The target is a helix-turn-helix transcriptional regulator from Oxalobacter, possibly a single domain of the full protein. The site is a mostly helical surface where a hydrophobic patch lies beside several acidic residues and a histidine-bearing loop.

Target sequence: MLYFAHYSNINLIIMSKLKECRKKHGLSLQLVSDELNISVSHLSRIERGRQVPSPDLAERLSDFFHGEVSEMEILYPQRFSQ

Starting antibody Fv: VH: EVQLQESGPSLVKPSQTLSLTCSVTGDSITVYSGSWIRKFPGNKLEYMGYIAFFDITGYHPSLKSRISITRDTSKNQYYLQLNSVTTEDTATYYCARGSFRYWGQGTSVTVSS VL: DIVLTQSPATLSVTPGDSVSLSCRASQSVDYYLHWYQQKSHESPRLLIKYISFRLSGIPSRFSGSGSGTDFTLSINSVETEDFGMYFCQQTLEQPWTFGGGTKLEIK

In silico complex, binder last:
């Protein structure tokens, strides 16, 4: 079931907590993607709320940042983004 | 499977430095933070501190003047150094991964004359 | 530091009883509250993250609830394997802190 309003809301995520955390530390998408063994495009889509990561990947991302960004913030970026 | 194992002395004299090693197998430590936790007699747990990417560390304020947490990613090991120990540092010491899903089995350390 | 107070300190029960273990925080910890079990001579085992998210492999008789400052770990029909220590932990702010624990023992 695809509605125009749902599509538009996804496009409004400007800065997720994950992206904010990564940029705060001056880390490139490439560096984090390489460390976690995922593609740059995959990480970019997660950060922008265009793809929901698996719970295991959300845990690995959160663990990388020592919980500075929570699994909840990674799994539900629209609920926590600005 | 990810496994963590603590190693080091079981007896340390007061005023000396306690040095412990956490050896990790089954995954690389570069992608995770590592933490040290201790359990005192009487079952009290204290989070001592962590080391994360780019060797960023954070320490419990009460330990900040005498604790050092480091790592060697080529050996896949974390290290704890606690200076100027007293009998109050007698505890079981654990290392754990940042999610605390994986813990070492713990190593008992007694500080005694 | 955020202080977590667990009660009761000791809870004596017969297998099959249902129990609730309390954890109260000195200030709100939002959803950053986690539960651990530690049996004799073992390392802590993470049971529940973020108040109520039970980890894979943890029996469904364990559940967590609460909000803000008041949290509960519930065990429906205690099994003999459940006896041991239970700790809550907050990860909202450094230093991360643990509660003092509740000992669950056989009556």
């Amino acid at each position: 079931m695809l509605y125009f309003a749902h599509y538009s809301n996804i496009n409004l995520i400007i800065m997720s907590k994950l992206k904010e955390c990564r940029k705060k530390h001056g880390l490139s998408l490439q560096l984090v993607s390489d460390e976690l063994n995922i593609s740059v495009s995959h990480l970019s889509r997660i950060e922008r709320g265009r793809q929901v990561p698996s719970p295991d990947l959300a845990e690995r991302l959160s663990d990388f940042f020592h919980g500075e960004v929570s699994e909840m913030e990674i799994l539900y970026p629209q609920r926590f983004s600005q | 499977e990810v496994q963590l194992q603590e190693s080091g002395p079981s007896l340390v004299k007061p005023s000396q430095t306690l040095s412990l090693t956490c050896s990790v197998t089954g995954d690389s430590i570069t992608v995770y933070s590592g933490s040290w936790i201790r359990k005192f007699p009487g079952n009290k747990l204290e989070y001592m501190g962590y080391i994360a990417f780019f060797d960023i560390t954070g320490y419990h304020p009460s330990l900040k003047s005498r604790i050092s947490i480091t790592r060697d990613t080529s050996k896949n090991q974390y290290y704890l150094q606690l200076n100027s120990v007293t009998t109050e540092d007698t505890a079981t010491y654990y290392c754990a991964r940042g999610s605390f899903r994986y813990w070492g089995q713990g190593t008992s350390v007694t500080v005694s004359s | 530091d955020i202080v977590l107070t667990q009660s009761p300190a000791t809870l004596s029960v017969t297998p099959g009883d249902s129990v609730s273990l309390s954890c109260r925080a000195s200030q709100s910890v939002d959803y950053y509250l986690h539960w651990y079990q530690q049996k004799s001579h073992e390392s802590p085992r993470l049971l529940i993250k973020y108040i109520s998210f039970r980890l894979s492999g943890i029996p469904s008789r364990f559940s967590g609830s609460g909000s803000g400052t008041d949290f509960t770990l519930s065990i429906n029909s205690v099994e003999t394997e459940d006896f041991g220590m239970y700790f809550c932990q907050q990860t909202l702010e450094q230093p991360w802190t643990f509660g003092g624990g509740t000992k669950l023992e056989i009556k």

All structures here are predicted, and each effect reflects a computed interface score rather than a measurement. Numbering is sequential along each chain, not by an antibody scheme.

At the start, the heavy chain covers target E59, D63 and H66 and the patch around L27 and F64. The light chain meets target S70, E71, M72 and F80. Each candidate is compared with the parent, the best design up to that point.

## Heavy-chain position 99

Heavy-chain S99N replaces a CDR-H3 serine that rests against target E59 and hydrogen-bonds to D63. Predicted binding is essentially unchanged, so the parent stays. The asparagine keeps the backbone bond to target D63 but directs its side-chain bond to E59, which may be an even trade.

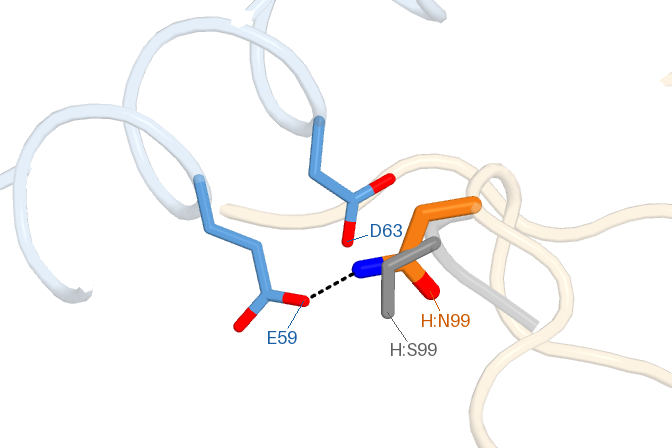
Heavy-chain S99N is shown with the old side chain in gray, the new one in orange, and target E59 and D63 in blue. Here and below, any dashes link polar atoms that lie close in one sampled model; the text goes by what most predictions agree on, which may be fewer bonds.

## Heavy-chain position 35

Heavy-chain S35K lengthens a CDR-H1 residue that only grazes target H66. The mutation is expected to hurt and is dropped. The lysine forms a salt bridge with target D63, but heavy-chain S33 rearranges its bonds to that residue and loses its hydrogen bond to target H66. The new charge pair probably disturbs a more valuable network.

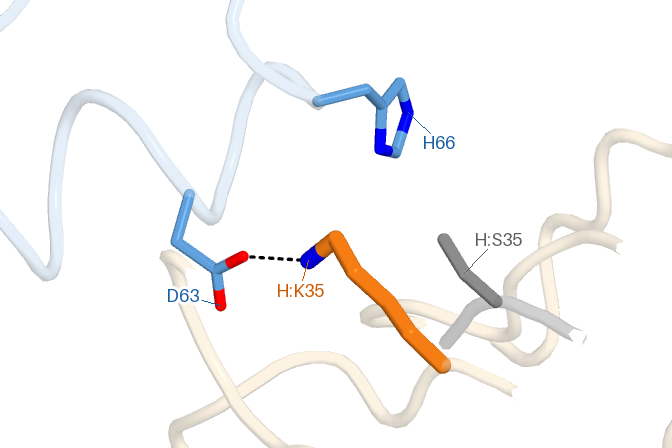
Heavy-chain S35K appears beside target D63 and H66.

## Heavy-chain position 99 again

Heavy-chain S99T adds a methyl group to the serine contacting target E59 and D63. This candidate is superior by the score and becomes the parent. Threonine keeps both hydrogen bonds to target D63 and also packs against it, while heavy-chain R97 gains a salt bridge to target E59. Unlike asparagine, it retains the hydroxyl, and its branching may steady the loop.

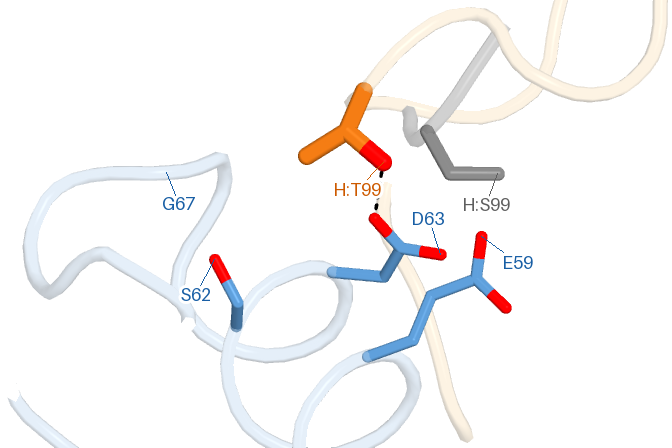
Heavy-chain S99T is drawn with target E59, S62, D63 and G67.

## Three tyrosines

This candidate combines heavy-chain Y32F/Y50M with light-chain Y50G. The heavy-chain tyrosines touch target D63 and H66, respectively, while the light-chain one lies along target S70, E71 and M72 and hydrogen-bonds to E71. The set is predicted to weaken binding greatly and is discarded. No reliable complex emerges, so contacts cannot explain the result, though glycine plainly offers none of the light-chain ring's packing surface.

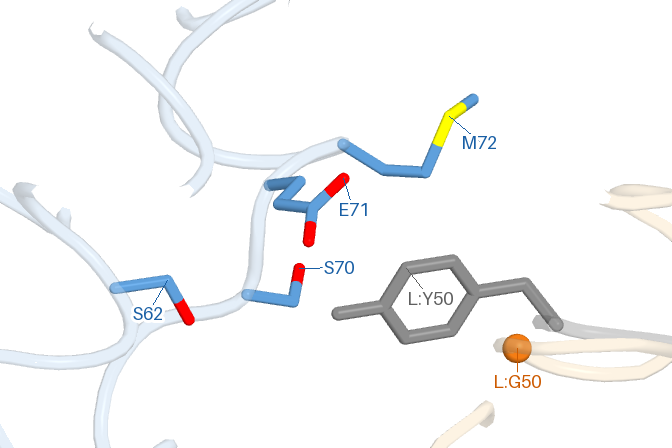
Light-chain Y50G is shown near target S62, S70, E71 and M72.

## CDR-H2, CDR-L1 and the light-chain framework

Heavy-chain F54I accompanies light-chain Y31Q/K49Y. In the parent, the phenylalanine covers target L27 and L31, the tyrosine bonds to target S70 and touches M72 and F80, and the lysine pairs with target E71.

The candidate is far inferior by the score and is not kept. The isoleucine and new tyrosine hardly reach the target, and the glutamine retains only target F80. Heavy-chain R101 picks up a salt bridge to target E71, apparently too little to offset losses in three places.

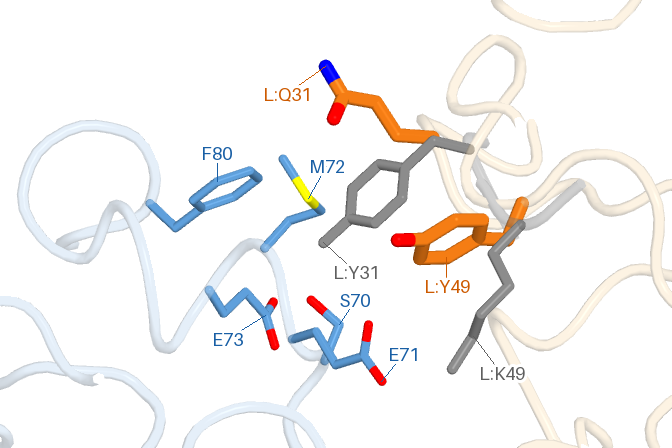
Light-chain Y31Q/K49Y appears with target S70, E71, M72, E73 and F80.

## Across the heavy-chain loops

Heavy-chain S33K/Y50P/R101E alters a serine bonded to target D63 and H66, a tyrosine against target H66, and an arginine paired with target E59. These mutations are expected to hurt severely, and the parent stands. The modelled placement is too uncertain to read. Crowding by lysine, backbone strain from proline and repulsion between glutamates are all plausible causes.

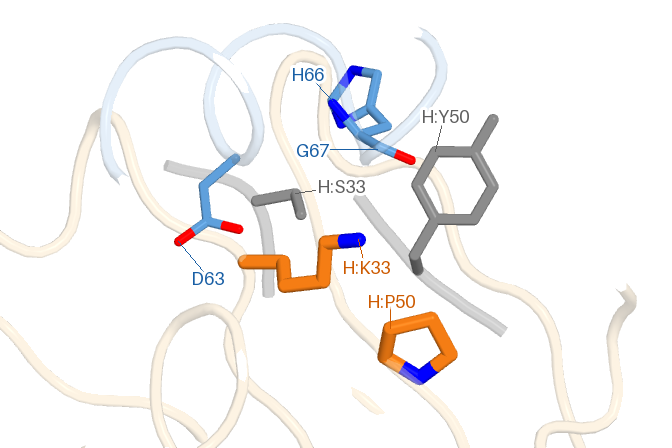
Heavy-chain S33K/Y50P is drawn beside target D63, H66 and G67.

## CDR-H1 serines and CDR-L1

Heavy-chain S33F/S35D changes both serines near target H66, while light-chain Y31F removes the hydroxyl that bonds to target S70. The combination is predicted to weaken binding sharply and is set aside.

Both new heavy-chain residues contact target H66, but position 33 no longer bonds to target D63, and heavy-chain Y47 loses its bond to the histidine. Light-chain F31 rests on target E73 and F80. Disruption around the histidine is a likely cause, although no mutation is isolated.

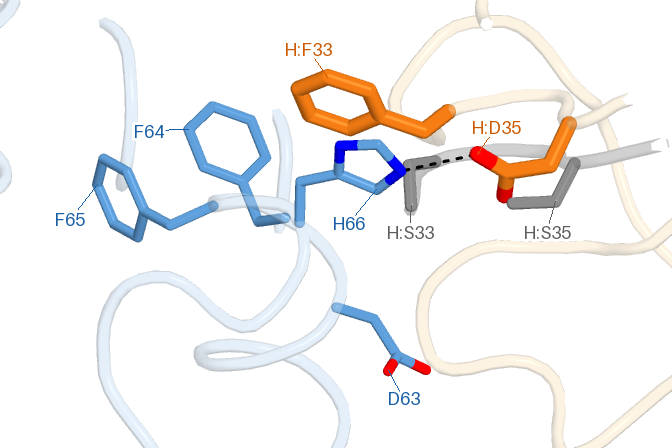
Heavy-chain S33F/S35D is shown with target D63, F64, F65 and H66.

## CDR-H1 and both positions 50

Heavy-chain V31T/Y50G comes with light-chain Y50R. The valine only skims the target around E35 and F64, the heavy-chain tyrosine flanks target H66, and the light-chain tyrosine covers target S70 to M72. By the score the candidate is much inferior, leaving the parent in place.

The arginine forms salt bridges with target E59 and E71, and the glycine backbone bonds to target H66, while the threonine finds no stable partner. The binder shifts, and heavy-chain S33 loses its backbone pairing with target D63. Added charge pairs seem a poor substitute for the original fit.

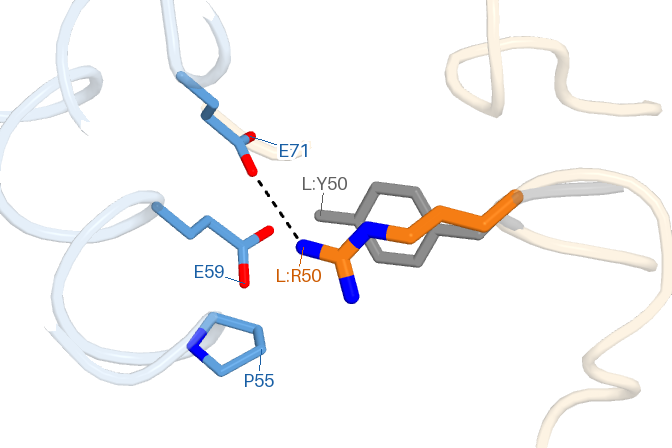
Light-chain Y50R appears with target P55, E59 and E71, with the old binder overlaid on the new pose.

## Heavy-chain position 53

Heavy-chain F53Y adds a hydroxyl to a CDR-H2 ring nestled among target H25, L27, F64 and F65. It is predicted to weaken binding and is not carried forward. The tyrosine contacts only target E35 and F64, and heavy-chain S33 loses its bonds to the target D63 backbone. The largely hydrophobic pocket probably cannot accommodate the hydroxyl, which displaces the ring.

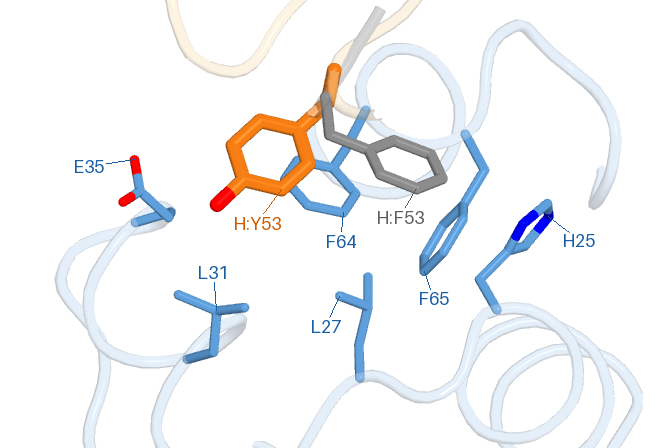
Heavy-chain F53Y is drawn among target H25, L27, L31, E35, F64 and F65.

## CDR-H1 and the CDR-L1 tyrosines

Heavy-chain V31P joins light-chain Y31F/Y32M. The valine makes only glancing contacts; both tyrosines touch target S70, and the first also reaches M72 and F80. Together the mutations are expected to help, and this candidate becomes the parent.

The proline packs against target E35, the phenylalanine keeps target M72 and F80, and the methionine keeps target S70. A hydrogen bond to target S70 and the salt bridges of heavy-chain R97 disappear, so the contacts do not readily explain the gain. Proline may stiffen CDR-H1, but its share is unknown.

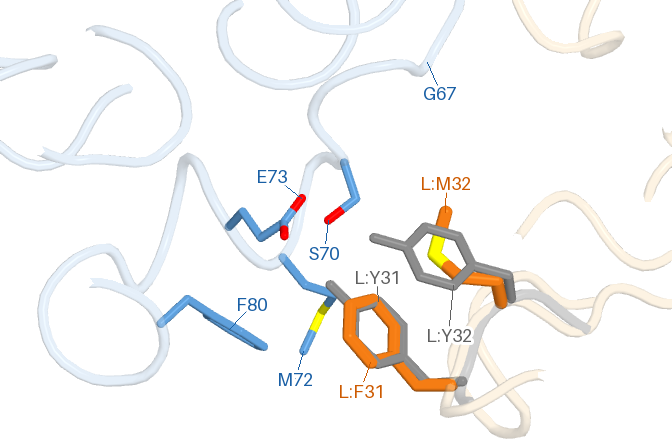
Light-chain Y31F/Y32M is shown beside target G67, S70, M72, E73 and F80.

## Small residues in CDR-H1 and CDR-H2

Heavy-chain T30R/G34W/A52K enlarges a threonine that brushes target E35, a glycine without lasting target contact, and an alanine just within reach of target F64. The set is predicted to strengthen binding, and all three mutations pass into the parent.

The arginine forms a salt bridge with target E35 and the lysine with target E68, while heavy-chain R97 regains one with target D63. These charges probably suit the site because they reach acids without displacing central contacts. The tryptophan makes no steady target contact, and its role is unclear.

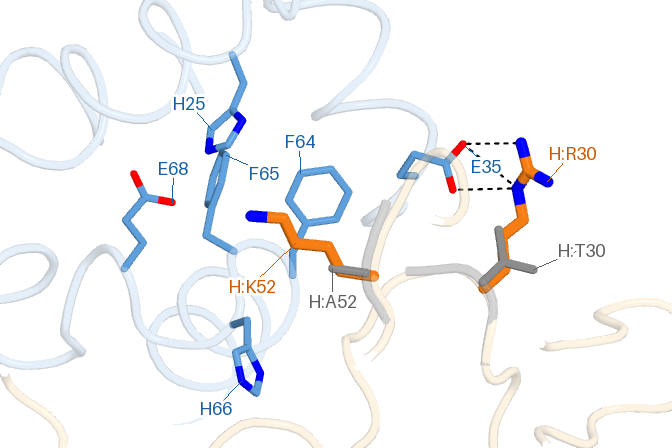
Heavy-chain T30R/A52K appears with target H25, E35, F64, F65, H66 and E68.

## Heavy-chain positions 35, 53 and 98

Heavy-chain S35F/F53M/G98V replaces the pocket phenylalanine and two small residues bordering target H66. The candidate is far inferior by the score, so the parent remains.

The new phenylalanine and valine press against target H66, and the methionine touches only target E35 and F64. Hydrogen bonds from heavy-chain S33 to target D63 and from heavy-chain Y47 to target H66 vanish. Crowding at the histidine and a poorly filled pocket may both contribute.

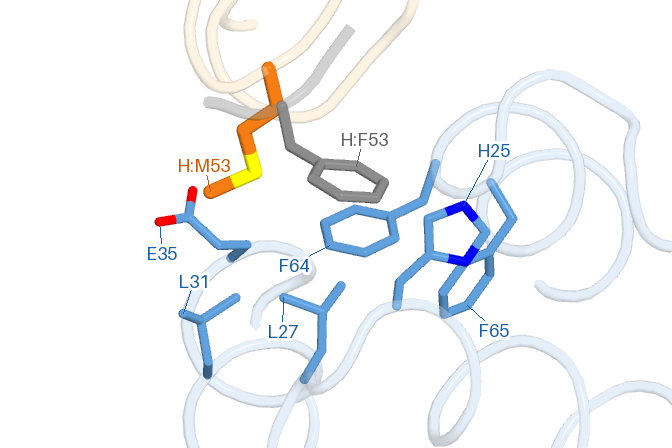
Heavy-chain F53M is drawn with target H25, L27, L31, E35, F64 and F65.

## Heavy-chain position 52

Heavy-chain K52S removes the lysine paired with target E68. This is expected to hurt, and the lysine is retained. Serine makes no lasting contact, and heavy-chain F53 slides from target H25, L27 and F65 toward L31 and E35. The lysine may therefore help seat its neighbor as well as supply a salt bridge.

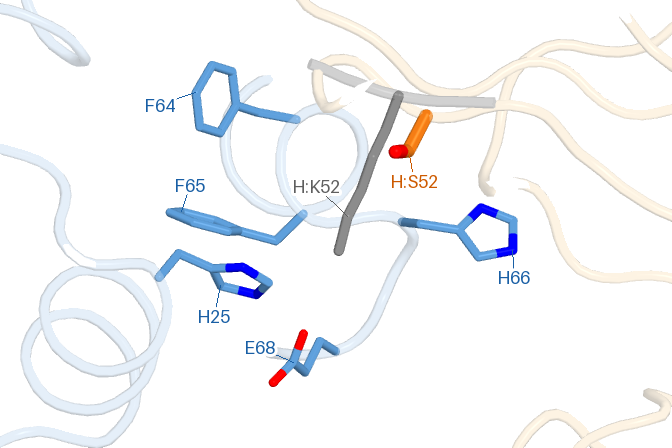
Heavy-chain K52S is shown near target H25, F64, F65, H66 and E68.

## CDR-H2, CDR-H3 and CDR-L2

Heavy-chain K52L/T99Y and light-chain Y50K replace partners of target E68, D63 and E71, respectively. They are predicted to weaken binding substantially and are not adopted. With no dependable model of the complex, the cause is uncertain. Leucine cannot form the salt bridge, and tyrosine may be too bulky beside target D63.

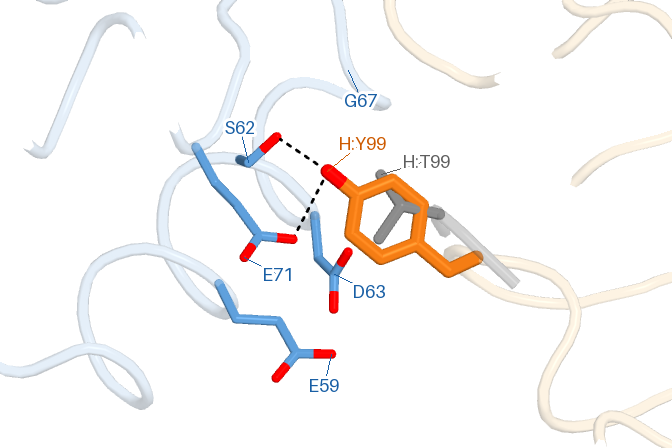
Heavy-chain T99Y appears beside target E59, S62, D63, G67 and E71.

## Light-chain position 50

Light-chain Y50K, on its own, replaces the ring that spans target S70 to M72 and bonds to the backbone and side chain of E71. It is expected to hurt badly, and the parent is kept. Lysine touches only target S70, forming no salt bridge, and light-chain F31 loses target M72. The ring and hydroxyl appear to matter more than positive charge, consistent with the earlier combinations that remove this tyrosine.

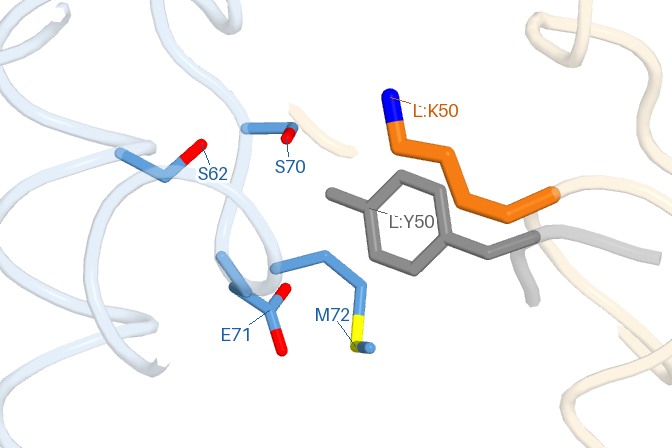
Light-chain Y50K is drawn with target S62, S70, E71 and M72.

## The resulting design

The best design carries heavy-chain T30R/V31P/G34W/A52K/S99T and light-chain Y31F/Y32M, and is far superior to the start by the score.

Final sequence: VH: EVQLQESGPSLVKPSQTLSLTCSVTGDSIRPYSWSWIRKFPGNKLEYMGYIKFFDITGYHPSLKSRISITRDTSKNQYYLQLNSVTTEDTATYYCARGTFRYWGQGTSVTVSS VL: DIVLTQSPATLSVTPGDSVSLSCRASQSVDFMLHWYQQKSHESPRLLIKYISFRLSGIPSRFSGSGSGTDFTLSINSVETEDFGMYFCQQTLEQPWTFGGGTKLEIK

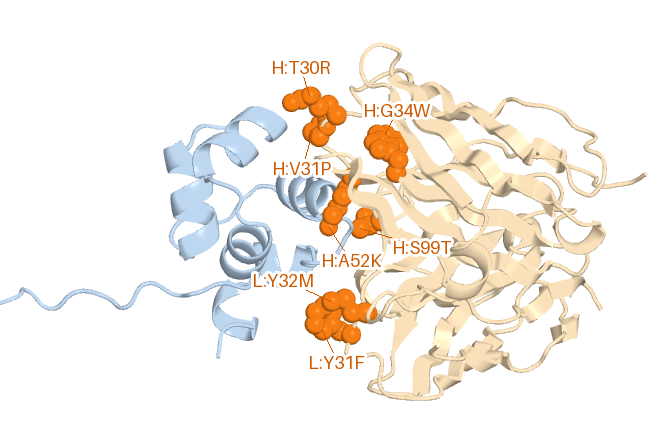
The whole final complex is shown with the target in pale blue, the binder in pale orange, and side chains that differ from the start as orange spheres.

The predictions favor an undisturbed center around target D63 and H66. Heavy-chain S33 bonds to both, heavy-chain T99 offers the aspartate a compact hydroxyl side chain, and heavy-chain Y47 and Y50 join light-chain W96 around the histidine. To either side, they favor phenylalanine at heavy-chain 53 and tyrosine at light-chain 50, each supported by a single mutation. Heavy-chain F54 and light-chain F31 extend the hydrophobic packing, though their evidence comes only from combinations.

Positive charges are favored where they reach target acids without disturbing this fit: heavy-chain R30, K52 and R101 meet target E35, E68 and E59, and light-chain K49 meets target E71. Of these, only heavy-chain K52 is tested alone. The predictions argue against bulk at heavy-chain 33 or 35, a hydroxyl on the ring at heavy-chain 53, and trading light-chain Y50 for a positive charge merely because an acid lies nearby.